Student: The target is immunity protein 27 of a polymorphic toxin system from Pseudomonadota, possibly just one domain of it: MNRKPNIKEAVLIGNWIEKDGSVIQDSVCEQIQWLIDSYFKLIDVNGNNWSALYKNPDDGSYWELTYPKSHMHGGGPPTLQRISEDEAYNRYNVGSSQ

The starting antibody Fv, numbered sequentially along each chain, is: VH: QVQLVESGPGRVKPSQTLSLTCTVSGDSIGSSFYTYNWIRQPAGKELEWIGRIDQFGITEYNPSLKSRVTISVDRSKNEFSLTLNSVTAADTAVYFCGRALGFGEIQYWGQGTLVTVSS VL: AIQMTQSPSTLSASVGDRVTITCRASQDIDDGLAWYQQKPGKAPKLLIYDADKLLSGVPTRFSGSGSGTEFTLTISSLQPDDFASYYCQQHDDGITFGRGTKVEIK

Computed backbone of the complex, before any changes:
């Protein structure tokens, strides 16, 4: 679903669901995928823990992609969560001061 | 229907590099939160996970193979690839590619391709 | 790395038998375990995910149980189509397969 987060949304939590004999992603997973592919700007990737930092180009907010409960079926679905600027700078290489 | 098909040479000489490609059809790499895996199975032996790559190019490798393995993804060709350096006879196996939802169970498997390491 | 100890390595059974296959993980993996069936010359086929959840379309005679470190696949009444090899797989940290269990006709 191609939908931007509204101002009240601070977290998008994907889930796996079963449909027609397959385990598939839910509509929130689809929204997260659209945001990170087509709308949010990739800032940095932390390959050690499979996380990534994105920036909303409209309001400058930082959003972190993670896979909570990665040990669950399908290795845990994605979560895209807004984080503070301080958290972004602490966890990621948020560009140079230039 | 999603299909995965392994391709590459069936025979590789010792000390050379094994290279395989998995072509994905019926769905795009990067359409969802999948990981793309390489698994091998020597004749009559256990399955061994080689490693995986996600749509962003983040990789994870089996520690026992990590020094020799590279996995890559090309979203424009809808392919992902395996490179295994410095092969020996112990690397002779059927090689499978597989797609998992997230970092979990592999739901879609290729048919497998036999790679023989011999002079 | 997480080790998976699967037993038995080979199991002889007759049609109609109850078959039990076990996997033990070297550390707590919660329910991060799957079971696969593999027939000769074919790729593995997923049967059970999240330790105990049967994939739709898999016969109900298959069931999974366990959590933490001890896991079991049960075939309640073995059928001719069930003579195959079975593998467990953990996905809590990387991927590790058990060594497999070959279920053979007695």
């Amino acid at each position: 679903m191609n939908r931007k987060p509204n101002i009240k949304e601070a977290v998008l939590i994907g889930n796996w669901i079963e449909k027609d004999g397959s385990v598939i992603q839910d509509s929130v997973c689809e929204q997260i995928q659209w945001l990170i592919d087509s709308y949010f700007k990739l800032i940095d990737v932390n390959g050690n823990n499979w996380s990534a930092l994105y920036k909303n180009p409209d309001d400058g907010s930082y959003w972190e992609l993670t896979y909570p409960k990665s040990h669950m079926h399908g290795g845990g679905p994605p979560t895209l969560q807004r984080i503070s600027e301080d958290e972004a700078y602490n966890r990621y290489n948020v560009g140079s001061s230039q | 229907q999603v299909q995965l098909v392994e391709s590459g040479p069936g025979r590789v000489k010792p000390s050379q590099t094994l290279s395989l490609t998995c072509t994905v059809s019926g769905d795009s790499i990067g359409s969802s939160f999948y990981t793309y895996n390489w698994i091998r199975q020597p004749a009559g032996k256990e399955l061994e996970w080689i490693g995986r790559i996600d749509q962003f190019g983040i990789t994870e490798y089996n520690p026992s193979l990590k020094s020799r393995v590279t996995i890559s993804v090309d979203r424009s060709k809808n392919e992902f690839s395996l490179t295994l350096n410095s092969v020996t006879a112990a690397d002779t196996a059927v090689y499978f590619c597989g797609r998992a939802l997230g970092f979990g169970e592999i739901q879609y498997w290729g048919q497998g391709t036999l790679v023989t390491v011999s002079s | 790395a997480i080790q998976m100890t699967q037993s038995p390595s080979t199991l002889s059974a007759s049609v109609g038998d109850r078959v039990t296959i076990t996997c033990r993980a070297s550390q707590d993996i919660d329910d991060g375990l799957a079971w696969y069936q593999q027939k000769p010359g074919k790729a593995p086929k997923l049967l059970i995910y999240d330790a105990d959840k049967l994939l739709s379309g898999v016969p109900t005679r298959f069931s999974g149980s366990g959590s933490g470190t001890e896991f079991t696949l049960t075939i309640s009444s073995l059928q001719p189509d069930d003579f195959a090899s079975y593998y467990c797989q953990q996905h809590d940290d990387g991927i590790t397969f058990g060594r497999g269990t070959k279920v053979e006709i007695k």

How does it sit?

Tutor: All structures and binding outcomes here are computed estimates, and none has been measured. Heavy Phe33 nestles among target Ile32, Gln33, Ile36, Leu65, Tyr67 and Pro78. Heavy CDR2 covers target Trp50, heavy CDR3 reaches from target Trp16 to Gly74, and the light chain meets target Glu18 and residues 71 to 73.

Student: Is heavy Ile58 to Leu tolerated without loss of affinity?

Tutor: Yes, predicted affinity is about unchanged. Both isomers lie against target Val45, Gly47 and Trp50, suggesting that this patch accepts either shape. The starting design remains the running best.

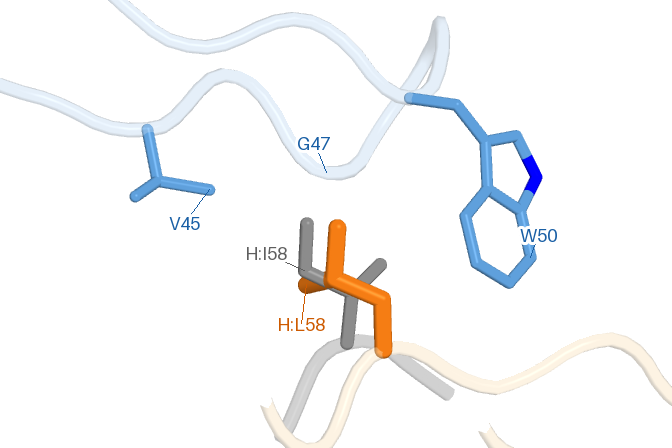
Heavy Ile58 to Leu beside target Val45, Gly47 and Trp50, with the old side chain gray, the new orange and the target blue. Dashes in these pictures mark polar contacts in a single prediction; the text goes by what most predictions agree on, which may be fewer bonds.

Student: Is the variant with heavy Gly102 to Leu and heavy Gln107 to Glu a poorer binder than the running best?

Tutor: Yes, it is predicted to be poorer. Both old residues only graze the target. Leu102 now meets target Tyr67, and Glu107 hydrogen-bonds to the backbone of target Val23, but heavy Gly30 and Ser32 lose their hydrogen bonds, which may outweigh the gains.

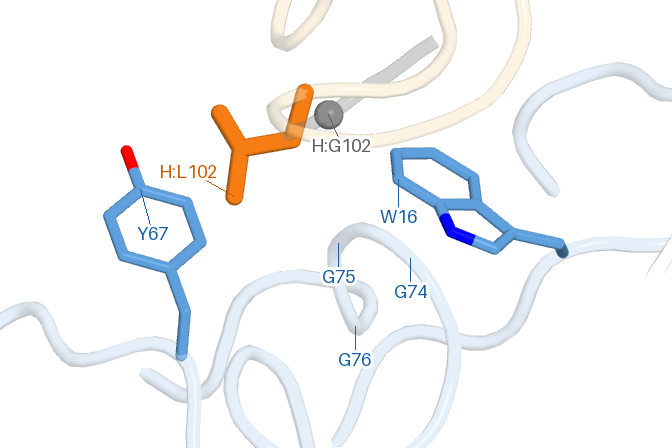
Heavy Gly102 to Leu with target Trp16, Tyr67 and Gly74.

Student: True or false: light Gly32 to Arg with light Tyr49 to His would cost some binding.

Tutor: True, and the predicted loss is large. Gly32 skims target His71, while Tyr49 hydrogen-bonds to target Glu18 and rests on Val23 and His73. The variant has no reliable pose, so crowding by arginine and the shorter reach of histidine are only guesses.

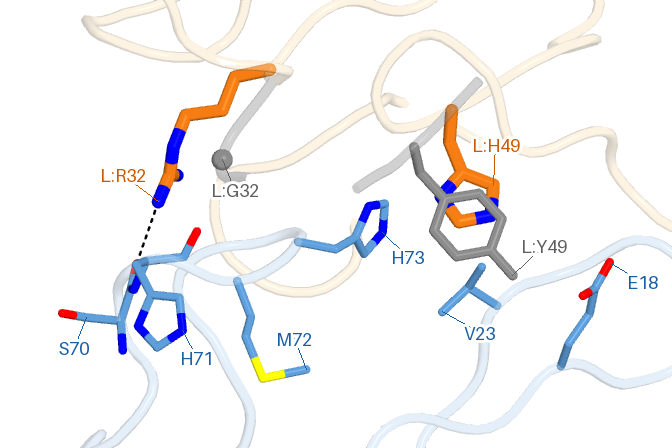
Light Gly32 to Arg and Tyr49 to His near target Glu18, Val23, His71 and His73.

Student: Rate heavy Gly30 to Ser with heavy Gly104 to Thr for affinity.

Tutor: Negative, the prediction says. Gly30 makes a backbone hydrogen bond to target Gln33, and Gly104 brushes target Gly74 and Gly75. The new contacts are uncertain, but either loop might need glycine's flexibility.

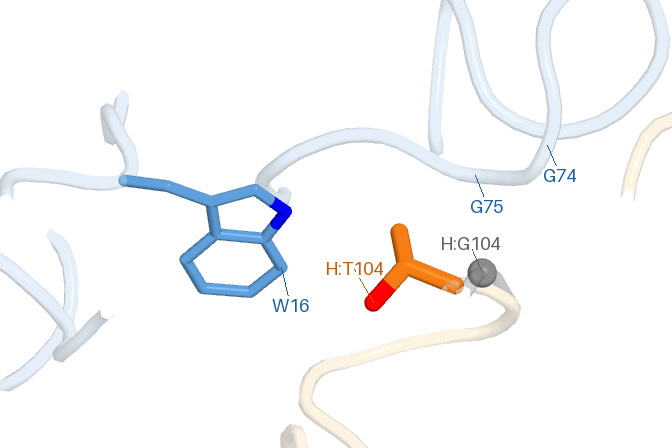
Heavy Gly104 to Thr near target Trp16, Gly74 and Gly75.

Student: Tell me whether heavy Phe33 to Leu with heavy Glu105 to Ser affects binding.

Tutor: It seems to: predicted binding weakens sharply. The pair removes the ring from its mostly hydrophobic pocket, along with a carboxylate that hydrogen-bonds to target His73 and the Gly74 backbone. No trustworthy pose shows what replaces them.

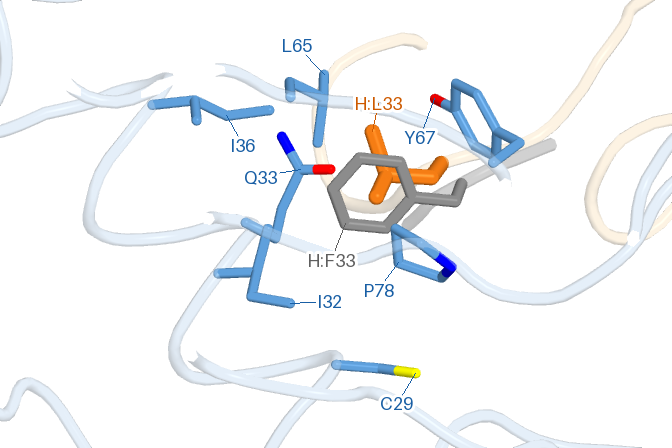
Heavy Phe33 to Leu among target Ile32, Ile36, Leu65 and Tyr67.

Student: Is heavy Phe33 to Leu tolerated alone?

Tutor: No, predicted affinity falls. The pose is again unclear, but leucine probably fills the pocket less well than a broad ring. The drop is milder than in the last step, hinting that Glu105 contributes too.

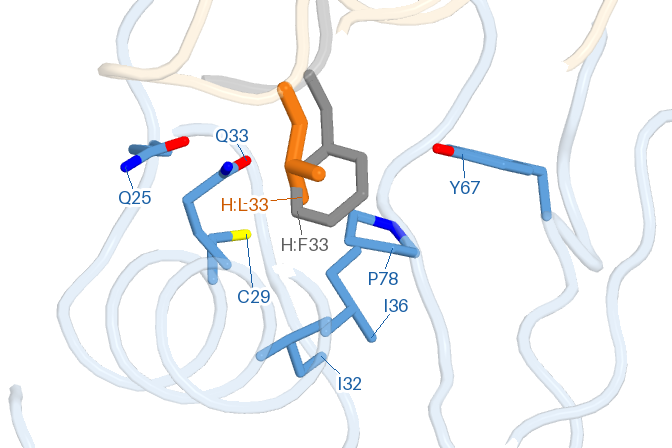
Heavy Phe33 to Leu with target Ile32, Gln33, Ile36 and Pro78.

Student: Does heavy Leu101 to Ile with light Gly32 to Gln make a poorer binder?

Tutor: Yes, a poorer one in the model. Leu101 sits against target Trp16, Val23 and Ile24, and Gly32 lies near target His71. The variant cannot be placed confidently, and either substitution could be responsible.

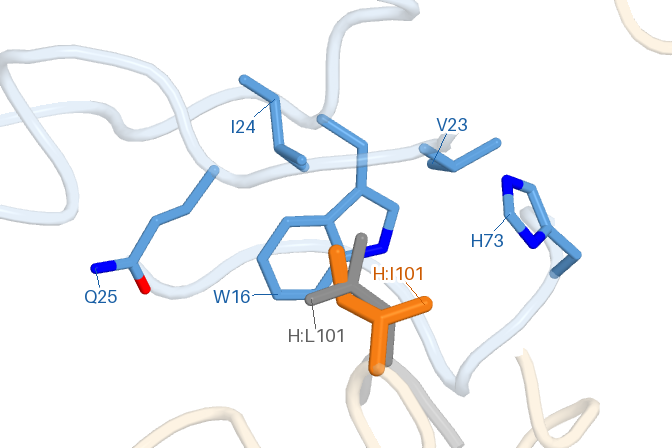
Heavy Leu101 to Ile near target Trp16, Val23 and Ile24.

Student: True or false: heavy Leu101 to Ile alone would cost binding.

Tutor: False; predicted binding is retained, though the running best stands. Isoleucine keeps the same three hydrophobic partners. That points to light Gln32 in the previous loss, perhaps because there is little room there.

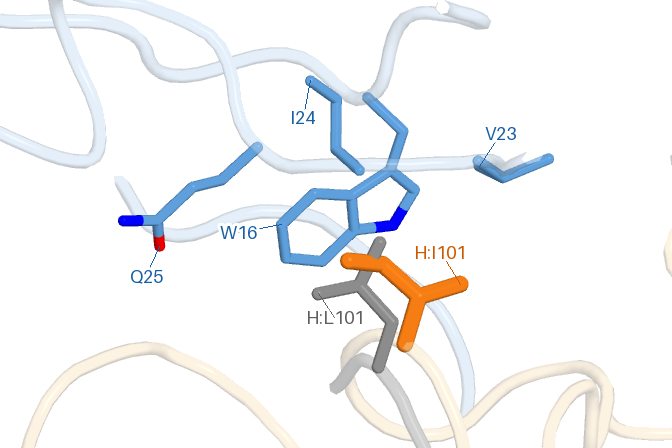
Heavy Leu101 to Ile with target Trp16, Val23, Ile24 and Gln25.

Student: How would you rate heavy Gln107 to Trp with light Asp50 to His?

Tutor: Most likely negative for predicted affinity. Gln107 hardly touches target Ser22 and Val23, while Asp50 hydrogen-bonds to the backbone of target His73. Added bulk or loss of that bond could matter, but no dependable pose distinguishes them.

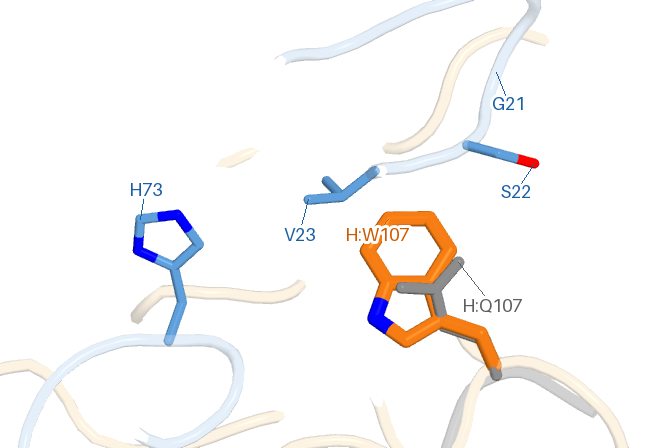
Heavy Gln107 to Trp near target Ser22, Val23 and His73.

Student: Does heavy Gln107 to Glu affect binding by itself?

Tutor: It seems to: modelled binding weakens, so this may explain some of the second step's loss. Glutamine's faint contacts don't account for it, and the new pose is uncertain. Negative charge may simply be unwelcome here.

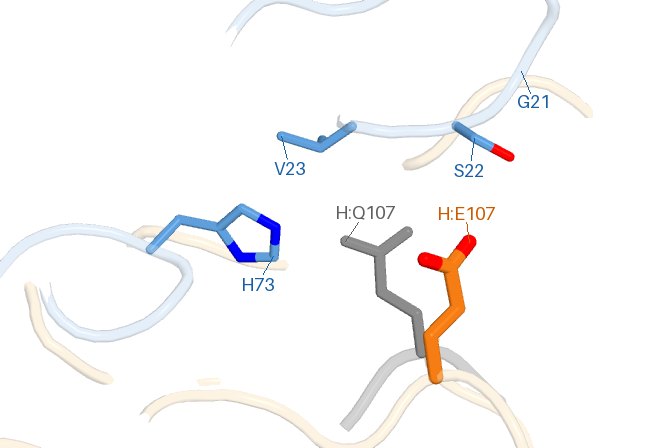
Heavy Gln107 to Glu near target Gly21, Ser22 and Val23.

Student: Are heavy Phe33 to Asn and heavy Ile58 to Val tolerated together?

Tutor: No, predicted affinity drops steeply, and no convincing pose emerges. Valine trims the side chain facing target Trp50, while asparagine puts a small polar group where the ring was. The leucine result makes position 33 the likelier cause.

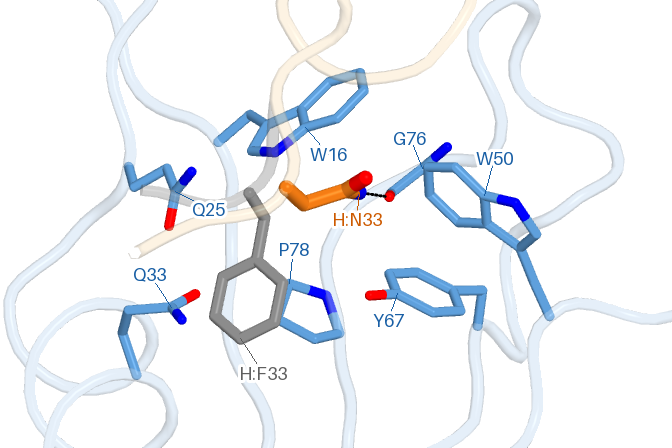
Heavy Phe33 to Asn with target Trp16, Gln33, Tyr67 and Pro78.

Student: Is the variant with heavy Arg52 to Thr and heavy Gly102 to Ala a poorer binder?

Tutor: Yes, far poorer by prediction, with no settled pose. Threonine may not reach target Trp50 as arginine does, and even a methyl might crowd position 102, near target Trp16 and Gly74. The two effects cannot be separated.

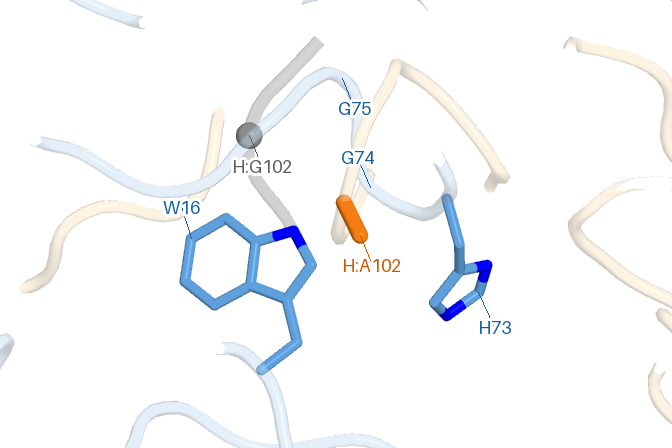
Heavy Gly102 to Ala, laid onto the earlier design's pose, near target Trp16 and Gly74.

Student: True or false: heavy Gly104 to Asp would cost binding.

Tutor: True, a loss is expected. The new contacts are unresolved, but threonine here also appears in a weaker variant, so the close approach to target Gly74 and Gly75 may leave no space for a side chain.

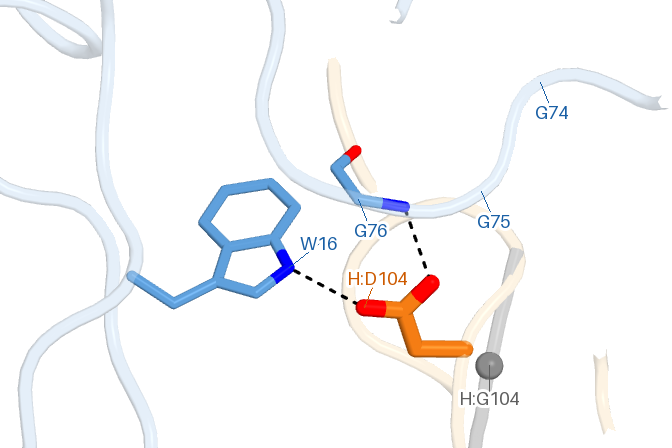
Heavy Gly104 to Asp near target Gly74, Gly75 and Gly76.

Student: Rate heavy Ser31 to Lys.

Tutor: Positive for predicted affinity, so it becomes the running best. Serine scarcely reaches target Gln33, whereas the longer lysine lies against it. Hydrogen bonds also shift: heavy Gly30 loses its bond to target Gln33, heavy Ser32 switches from target Gln25 to Gln33, and heavy Tyr34 and Phe103 gain bonds to the target backbone. The benefit may come from this resettling.

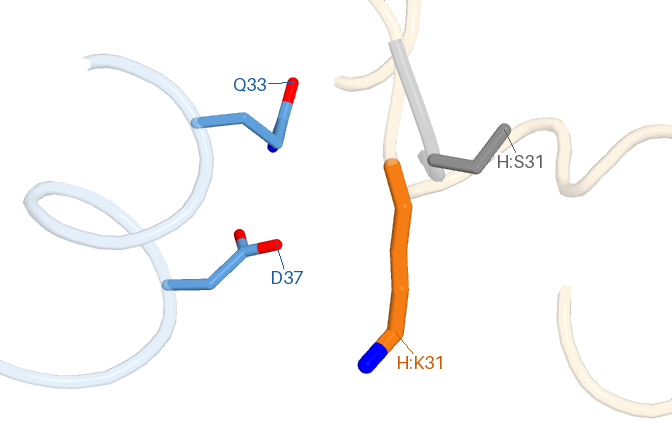
Heavy Ser31 to Lys beside target Gln33 and Asp37.

Student: Tell me whether adding heavy Phe56 to Arg and heavy Ile58 to Val affects binding.

Tutor: It seems to: predicted binding improves, and both join Lys31 in the running best. Phe56 leans on target Ile36 and Leu65; arginine instead lies along target Val45 and hydrogen-bonds to the Trp50 backbone, using both its aliphatic stem and its polar tip. Val58 gives up target Val45 but keeps Gly47 and Trp50, perhaps making room. Heavy Ser32 also gains hydrogen bonds to target Asp37, though others are lost nearby. Neither substitution can be credited alone.

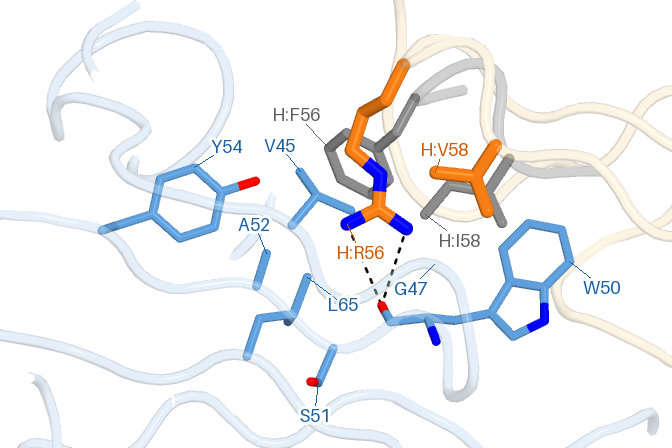
Heavy Phe56 to Arg and Ile58 to Val with target Val45, Gly47, Trp50 and Leu65.

Student: Is heavy Ser32 to Thr tolerated on that background?

Tutor: No, much of the predicted affinity is lost. Serine hydrogen-bonds to target Gln33 and Asp37. Threonine still touches target Gln33 and Ile36, but trades those bonds for a backbone bond to Gln25. Its extra methyl probably displaces the loop, and heavy Arg56 and Val58 lose contacts as well.

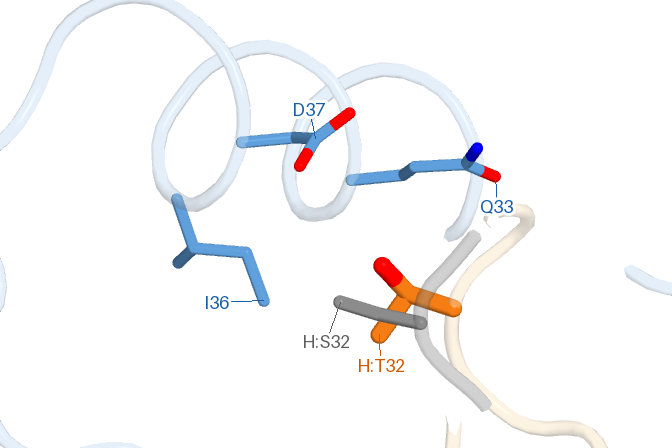
Heavy Ser32 to Thr beside target Gln33, Ile36 and Asp37.

Student: Which design is best overall?

Tutor: The one with heavy Lys31, Arg56 and Val58. It is predicted to bind far better than the start, with moderate confidence in its interface: VH: QVQLVESGPGRVKPSQTLSLTCTVSGDSIGKSFYTYNWIRQPAGKELEWIGRIDQRGVTEYNPSLKSRVTISVDRSKNEFSLTLNSVTAADTAVYFCGRALGFGEIQYWGQGTLVTVSS VL: AIQMTQSPSTLSASVGDRVTITCRASQDIDDGLAWYQQKPGKAPKLLIYDADKLLSGVPTRFSGSGSGTEFTLTISSLQPDDFASYYCQQHDDGITFGRGTKVEIK

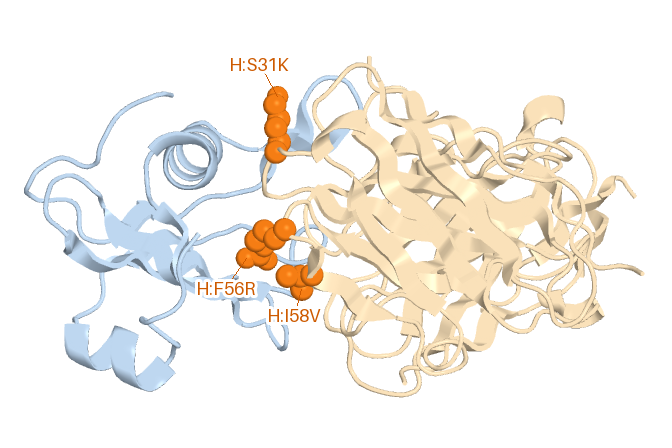
The final complex, with the target pale blue, the binder pale orange and the changed side chains as orange spheres.

Student: So what does this target want?

Tutor: The predictions favor an aromatic ring at heavy 33 in the pocket around target Ile32, Ile36 and Tyr67, and a small serine at heavy 32 bonding to target Asp37, with lysine at 31. Leucine or isoleucine suits heavy 101, against target Trp16, Val23 and Ile24. Around target Trp50, they favor heavy Arg56 paired with Val58, while heavy Phe103 keeps its contact there.

They argue against shrinking heavy Phe33, branching heavy Ser32, or putting an acid at heavy 104 or 107. More tentatively, since the evidence comes from paired substitutions, keep glycine at heavy 102 and light 32, and tyrosine at light 49.